# Designing a minibinder against 2'-5' RNA ligase

Target sequence: MRTILLFLNNMFISEIEDIRQKHDPLFGLISPHITIVFPFESSISNDELKLHIINVSKPIQNIEIEFTNQITSEREYLFLRVEKGKEQIEELHNILYTGPLLQFLKEDIPYIPHVTVGRKESAELAAEVVKEIPSFHGKLNCVIDRISVERIGENGESIIEFEVPFLKS

Starting binder: MTREDLKGMTREEQIAAAEKAVKGTKNQLIRFYDLVFGGYGLLVDLAEEAFEESEPLRAHANDLKRQIAQAEALLREVLA

Computed backbone of the complex, before any changes:
């Protein structure tokens, strides 16, 4: 079972990590990230998958993103949405879901680029956290410069199978 | 985790190993659910439908739940 992620670890966003430390059971298991291809089970080798990602990402340059300045909730989850750069991330999502990955695309579900920053015991508790956390004062921005393929390790940690950097702009 | 994995350990080592297996496998399930349901975010009802339509995703979650139950049972036996 593999997943394809865009990590924020090339830009440290301490405000996100302050929230995650309090509200995200994943804190310490995986760094802040955007899921670009959801979990899939396949016999595709890492070499074949890497070649696919290299081929479809050739025209794509580093993506400058900026998040919204306020957290939102849905059900028990807390989110921070991408505001600037979301179209480029949406394009990357769509082009990755071609060839050997096309079979895994859920065509009737819209893709909304975001970072999950927490999960509470209930929708009501998640909504309370949103009310308690003020809007961020500064810009929450970073540069996405690579695509990471991961699997979940035995302790829940993120194990990077391989990464594909974008070409420089 | 199986009873065979505990052979040759002291009681204290068996407790630590079983506790680690429970915690680690629960972390795997939480991570997996976050990638599936947190990944769709604002569309959790559609994510639940997509999960239910995917035999590989359901099978993976059920296997983790089974591993948790097995490790918890071993932990209860060692603590008894």
């Amino acid at each position: 079972m593999r997943t394809i992620l865009l990590f924020l670890n090339n830009m440290f966003i301490s405000e996100i990590e302050d929230i995650r430390q309090k509200h995200d059971p994943l804190f310490g298991l995986i760094s802040p990230h955007i899921t670009i291809v959801f979990p899939f089970e396949s016999s595709i080798s890492n070499d074949e998958l890497k070649l696919h990602i290299i081929n479809v990402s050739k025209p794509i340059q580093n993506i400058e993103i900026e998040f919204t300045n306020q957290i939102t909730s849905e059900r028990e989850y807390l989110f921070l949405r991408v505001e600037k750069g979301k179209e480029q991330i949406e394009e990357l999502h769509n082009i990755l879901y071609t060839g050997p990955l096309l079979q895994f695309l859920k065509e009737d579900i819209p893709y909304i680029p975001h970072v999950t920053v927490g999960r509470k015991e209930s929708a009501e508790l998640a909504a309370e956290v949103v009310k308690e956390i003020p809007s961020f004062h500064g810009k929450l921005n970073c540069v996405i410069d690579r695509i990471s393929v991961e699997r979940i390790g035995e302790n829940g940690e993120s194990i990077i199978e391989f990464e594909v950097p974008f070409l420089k702009s | 985790m199986t009873r065979e994995d505990l052979k040759g350990m002291t009681r204290e080592e068996q407790i630590a190993a079983a506790e680690k297996a429970v915690k680690g496998t629960k972390n795997q399930l939480i991570r997996f659910y976050d990638l599936v349901f947190g990944g769709y975010g604002l569309l959790v009802d559609l994510a639940e439908e997509a999960f239910e339509e995917s035999e590989p995703l359901r099978a993976h979650a059920n296997d983790l739940k089974r591993q948790i139950a097995q490790a918890e049972a071993l932990l209860r036996e060692v603590l008894a």

Every structure and effect described here is a computed prediction, not a measurement.

## Step 1

Would the binder variant Arg31Tyr/Gly41Tyr bind less well than the starting sequence?

Prediction: Yes, less well. In helix 1, Tyr31 replaces a salt bridge to target Glu150 with a hydrogen bond and loses the bond to the target's Gly156 backbone. Loop residue Tyr41 gains packing around target Phe79, apparently without compensating. The start remains the parent sequence.

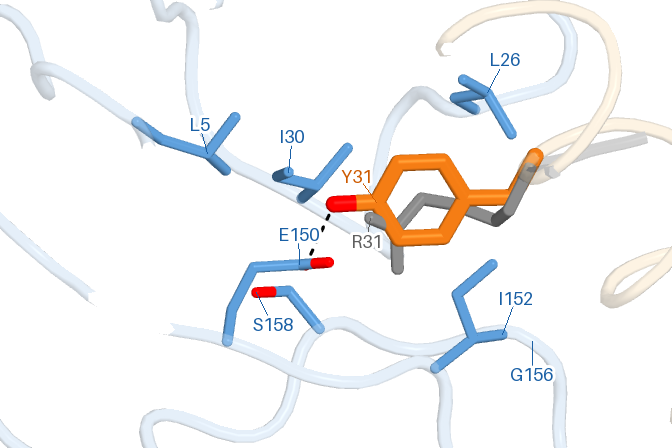
Arg31Tyr is shown near target Leu26 and Glu150, with the old side chain gray, the new orange and target residues blue. The close-ups each come from a single predicted structure, whose polar contacts are dashed; a bond that most other predictions lack is treated as absent in the text.

## Step 2

How does Gly39Arg/Leu42Met look for binding?

Prediction: Poor; binding deteriorates. Arg39 reaches target Phe38, but loop residue Met42 loses target Ile112, and binder Val36 leaves target Pro39. The lost hydrophobic contact may outweigh the gain. Both mutations are dropped.

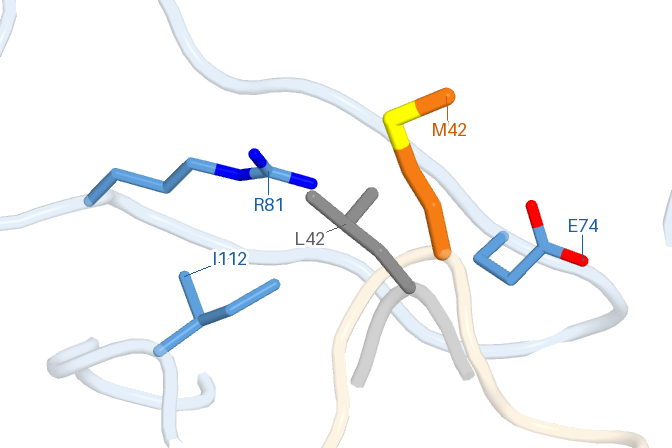
Leu42Met is shown with target Arg81 and Ile112.

## Step 3

Does Ile30Val/Val36Leu help or hurt?

Prediction: Neither. In helix 1, the shorter Val30 largely withdraws from target Pro25 and Leu26, while Leu36 still rests against target Pro39. The parent sequence stands.

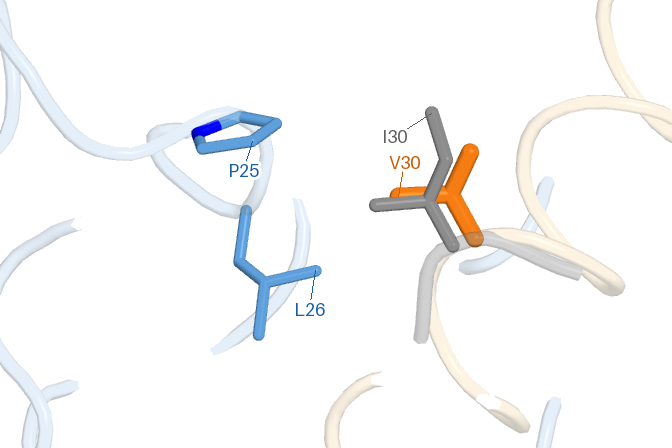
Ile30Val appears beside target Pro25 and Leu26.

## Step 4

How does affinity change with Ala50Ser/Pro56Glu?

Prediction: It holds steady. In helix 2, Ser50 only grazes target Lys106, which alanine packed against. Binder position 56 makes little contact before or after, so both sites seem peripheral. Neither mutation is kept.

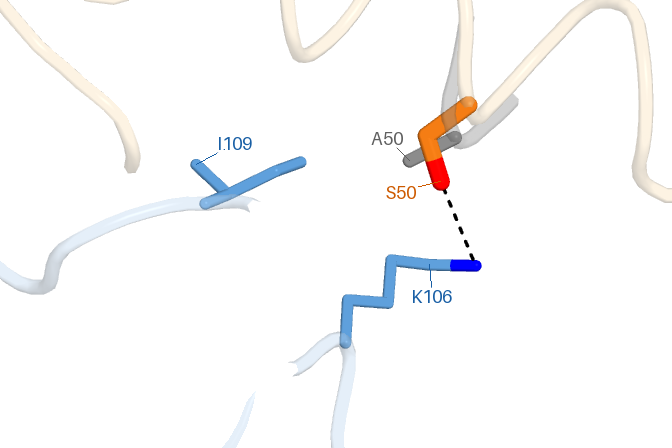
Ala50Ser appears with target Lys106 and Ile109.

## Step 5

Can I order Leu43Asn/Val44Ile without worrying about losing binding?

Prediction: Yes, binding should improve. Loop residue Asn43 trades target Ile112 for Ile109, and its amide hydrogen-bonds to the target's Pro110 backbone, which leucine's side chain cannot do. In helix 2, the larger Ile44 extends beyond target Arg75 to Glu74, Tyr77 and Phe79. Either could account for the gain, and both join the parent sequence.

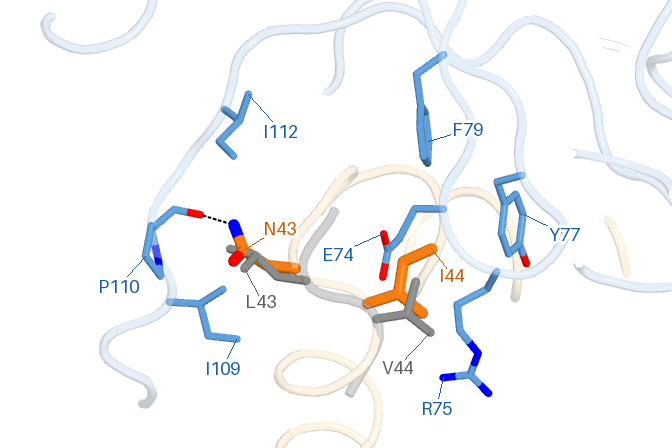
Leu43Asn/Val44Ile is shown with target Tyr77, Phe79 and Pro110.

## Step 6

Would Phe32Met/Val36Met/Leu57Ile bind less well than the parent sequence?

Prediction: Yes, less well. Both helix 1 positions lose target Pro39, while Ile57 in helix 3 preserves contact with target Met1 and Pro39. Flexible methionines may fit this hydrophobic patch less snugly. All three are discarded.

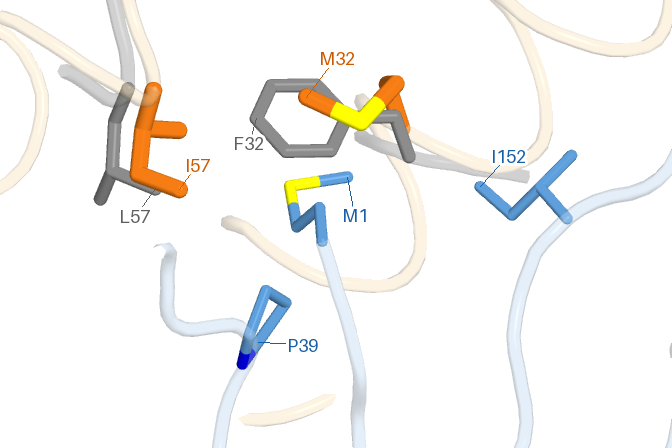
Phe32Met/Leu57Ile appears near target Met1 and Pro39.

## Step 7

How does Tyr40Glu/Leu46His look for binding?

Prediction: Poor; binding weakens. Glu40 retains target Phe38 but loses Ile109, which binder His46 still touches. These greasy target side chains probably favor less polar partners. The parent sequence is unchanged.

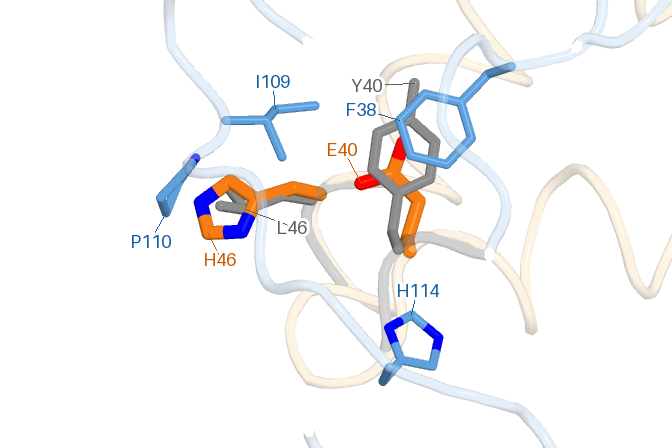
Tyr40Glu/Leu46His is shown with target Phe38 and Ile109.

## Step 8

Does Arg31His/Gly38Ala help or hurt?

Prediction: It helps. His31 exchanges the salt bridge to target Glu150 for a hydrogen bond and, unlike tyrosine, keeps the bond to the target's Gly156 backbone. Ala38 loses a backbone hydrogen bond to target Thr116 but, with its added methyl, packs against that residue, Tyr77 and Phe79. Their contributions cannot be separated, and both carry forward.

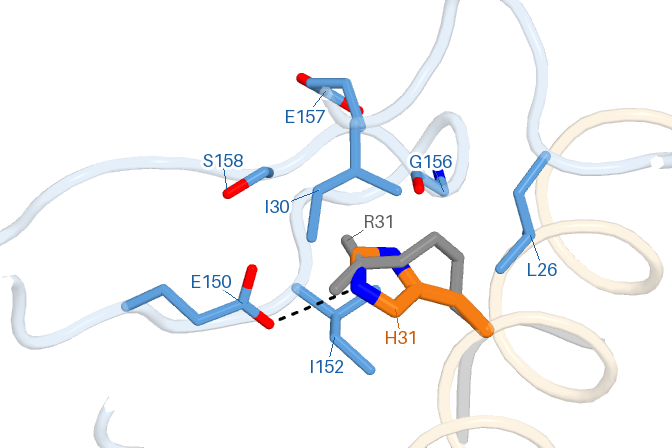
Arg31His appears among target Glu150, Ile152 and Gly156.

## Step 9

What happens to affinity with Thr25Leu/Tyr33Glu?

Prediction: It stays about level. In helix 1, position 25 still only brushes target Glu154. Glu33 gains a salt bridge to target Arg119, while binder Phe32 loses target Pro39, possibly offsetting it. Neither mutation is adopted.

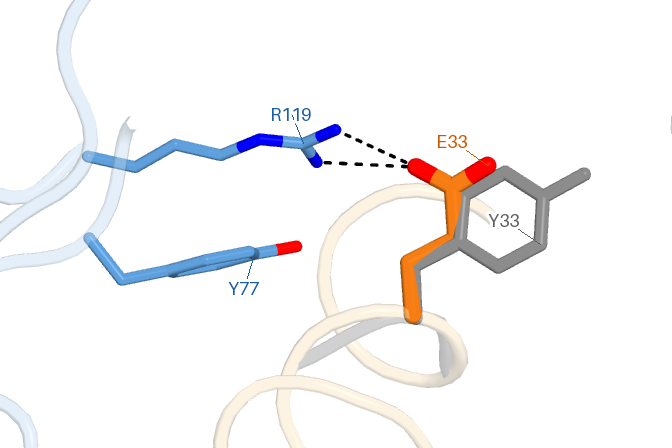
Tyr33Glu is shown with target Tyr77 and Arg119.

## Step 10

Can I order Gln28Tyr/Ala38Tyr/Ile44Trp without risking binding?

Prediction: No, binding likely drops. Tyr28 loses the hydrogen bond to the target's Glu154 backbone, Tyr38 loses the one to target His114, and Trp44 gives up target Glu74 and Phe79. The rings may be too bulky for these sites, and none is kept.

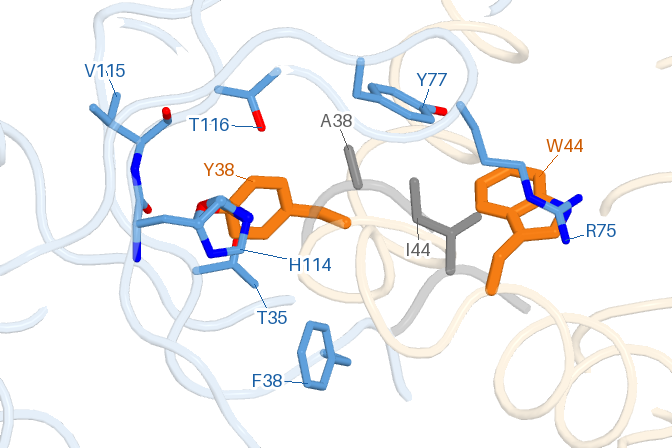
Ala38Tyr/Ile44Trp appears with target Arg75, Tyr77 and His114.

## Step 11

Would Phe32Lys/Asp34Glu bind less well than the parent sequence?

Prediction: Yes, far less well. Lys32 loses target Pro39 and puts a charge beside the target's hydrophobic Met1, a plausible penalty. Glu34 gains a hydrogen bond to target His33 but remains near the like-charged target Asp24. Both are rejected.

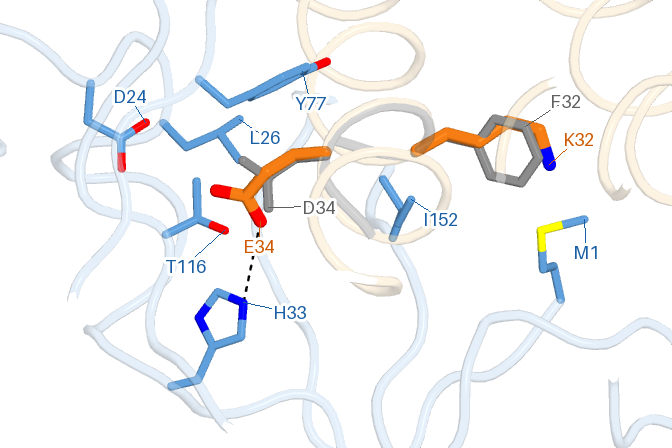
Phe32Lys/Asp34Glu is shown with target Met1, Asp24 and His33.

## Step 12

How does Phe32Trp/Glu48Ile look for binding?

Prediction: Poor; binding declines. Trp32 adds target Ile152 but may crowd binder Leu57, which loses target Met1 and Pro39. In helix 2, Ile48 touches target Arg75 but cannot form glutamate's salt bridge. The parent sequence stays.

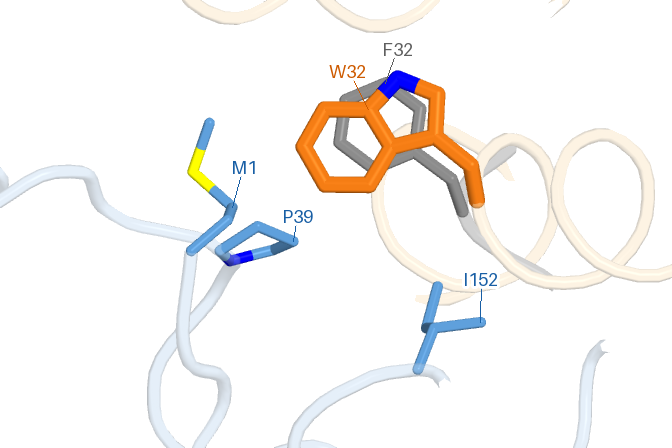
Phe32Trp appears beside target Met1, Pro39 and Ile152.

## Step 13

Does Asp34Ile/Val36Trp/Ala47Tyr help or hurt?

Prediction: It hurts. Ile34 removes the like charge near target Asp24, Trp36 shifts from target Pro39 to Phe38, and Tyr47 bonds to the target's Pro110 backbone. Losses nearby may matter more: binder Ile30 leaves target Leu26, and binder Tyr40 and Asn43 leave target Ile109. None carries forward.

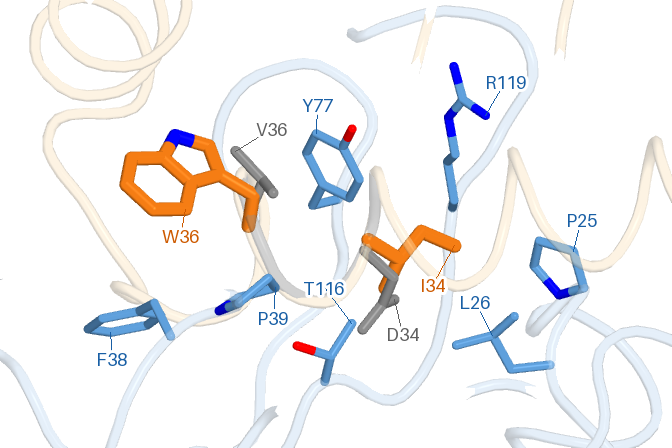
Asp34Ile/Val36Trp is shown with target Leu26, Phe38 and Arg119.

## Step 14

How does affinity respond to Leu42Gln/Ala50Tyr/Leu57Met?

Prediction: It holds steady. Gln42 trades target Ile112 for hydrogen bonds to target Thr72 and Arg81, Tyr50 adds one to target Asp108, and Met57 keeps leucine's partners. The contacts do not explain the lack of gain. The parent sequence is retained.

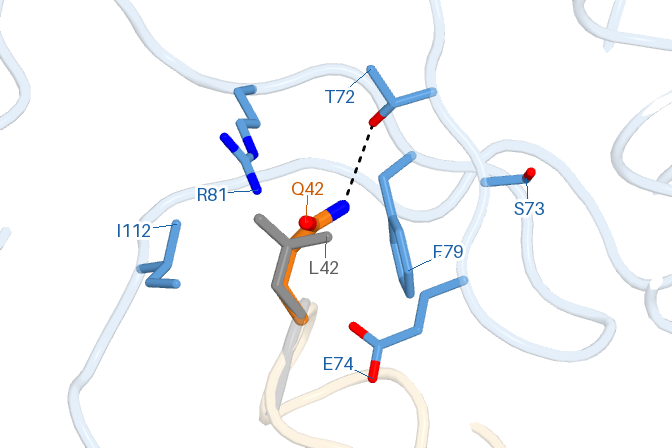
Leu42Gln appears with target Thr72, Glu74 and Arg81.

## Step 15

Can I order Thr25Leu/Val36Trp/Leu42Asp without worrying about weaker binding?

Prediction: Yes, binding should strengthen. The broad Trp36 ring keeps target Pro39 this time and adds target Phe38 and Lys106. Asp42 swaps leucine's packing for a salt bridge to target Arg81, despite nearby target Glu74. Leu25 hardly reaches the target, so the other two seem likelier contributors, although binder Ala38 and Ile44 lose target Phe79. All three mutations enter the parent sequence.

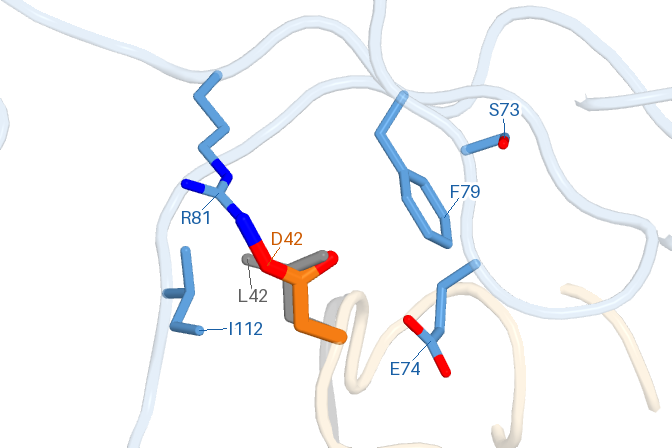
Leu42Asp is shown near target Glu74 and Arg81.

## Step 16

Would Lys20Leu/Trp36Phe/Ala38Arg bind less well than the parent sequence?

Prediction: Yes, much less well. The smaller Phe36 loses target Phe38 and Lys106. Arg38 keeps alanine's contacts but brings bulk and charge against the target's strands, which may be costly. Binder position 20 stays marginal. All are dropped.

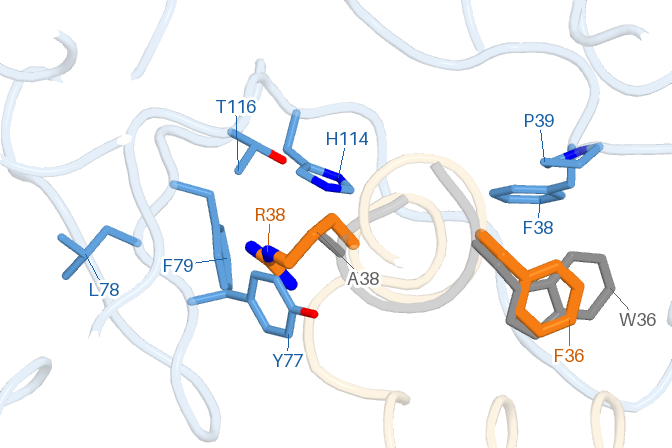
Trp36Phe/Ala38Arg appears with target Phe38, Pro39 and Tyr77.

## Step 17

How does Asp42Phe/Asn43Gly look for binding?

Prediction: Unremarkable, with binding about unchanged. The binder's loop loses its salt bridge to target Arg81 and its hydrogen bond to target Pro110. Phe42 may compensate by lying against target Phe79, Arg81, Ile112 and His114. Neither is kept.

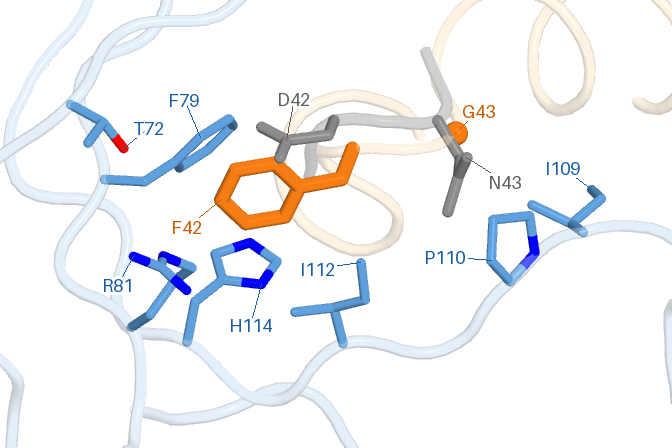
Asp42Phe/Asn43Gly is shown with target Phe79, Arg81 and Pro110.

## Step 18

Does Gly24Ala/Pro56Val/His60Trp help or hurt?

Prediction: Neither. Ala24, like glycine, only skims the target loop around Asn155. In helix 3, Val56 gains target Glu41 and Trp60 adds target Ile152, with no evident benefit. The parent sequence stands.

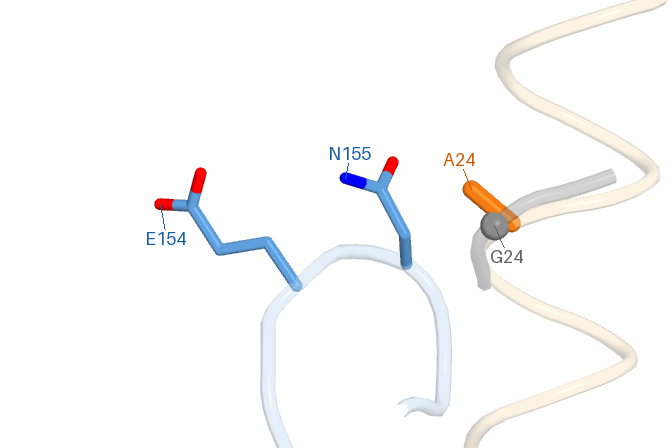
Gly24Ala appears beside target Glu154 and Asn155.

## The resulting design

The best design combines steps 5, 8 and 15. It is predicted to bind far better than the start, with a confidently modelled interface.

Final binder: MTREDLKGMTREEQIAAAEKAVKGLKNQLIHFYDLWFAGYGDNIDLAEEAFEESEPLRAHANDLKRQIAQAEALLREVLA

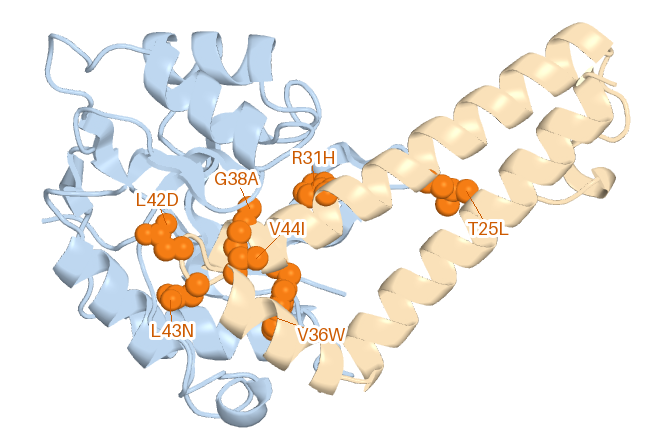
The final complex shows the target in pale blue and the binder in pale orange, with mutated side chains as orange spheres.

## What this target wants

Along binder helix 1, the predictions favor hydrogen bonding from Gln28 to target Glu154 and from His31 to target Glu150 and Gly156. Hydrophobic Phe32, Leu35, Trp36 and Tyr40, joined by Leu57 from helix 3, cover the target patch around Met1, Phe38 and Pro39. Position 38 appears to need a small side chain such as alanine.

In the binder's loop and helix 2, the favored set is Asp42 facing target Arg81, Asn43 bonding to target Pro110, Ile44 against target Tyr77, and acidic Asp45 and Glu48 pairing with target Arg75. The loop also tolerates Phe42 with Gly43.

The predictions disfavor variants that replace binder Phe32, put bulky residues at 38, or make 40 and 46 more polar, though each was tested only alongside other mutations. Extra contacts often bring no predicted gain, especially when existing packing or polar bonds are lost to make them.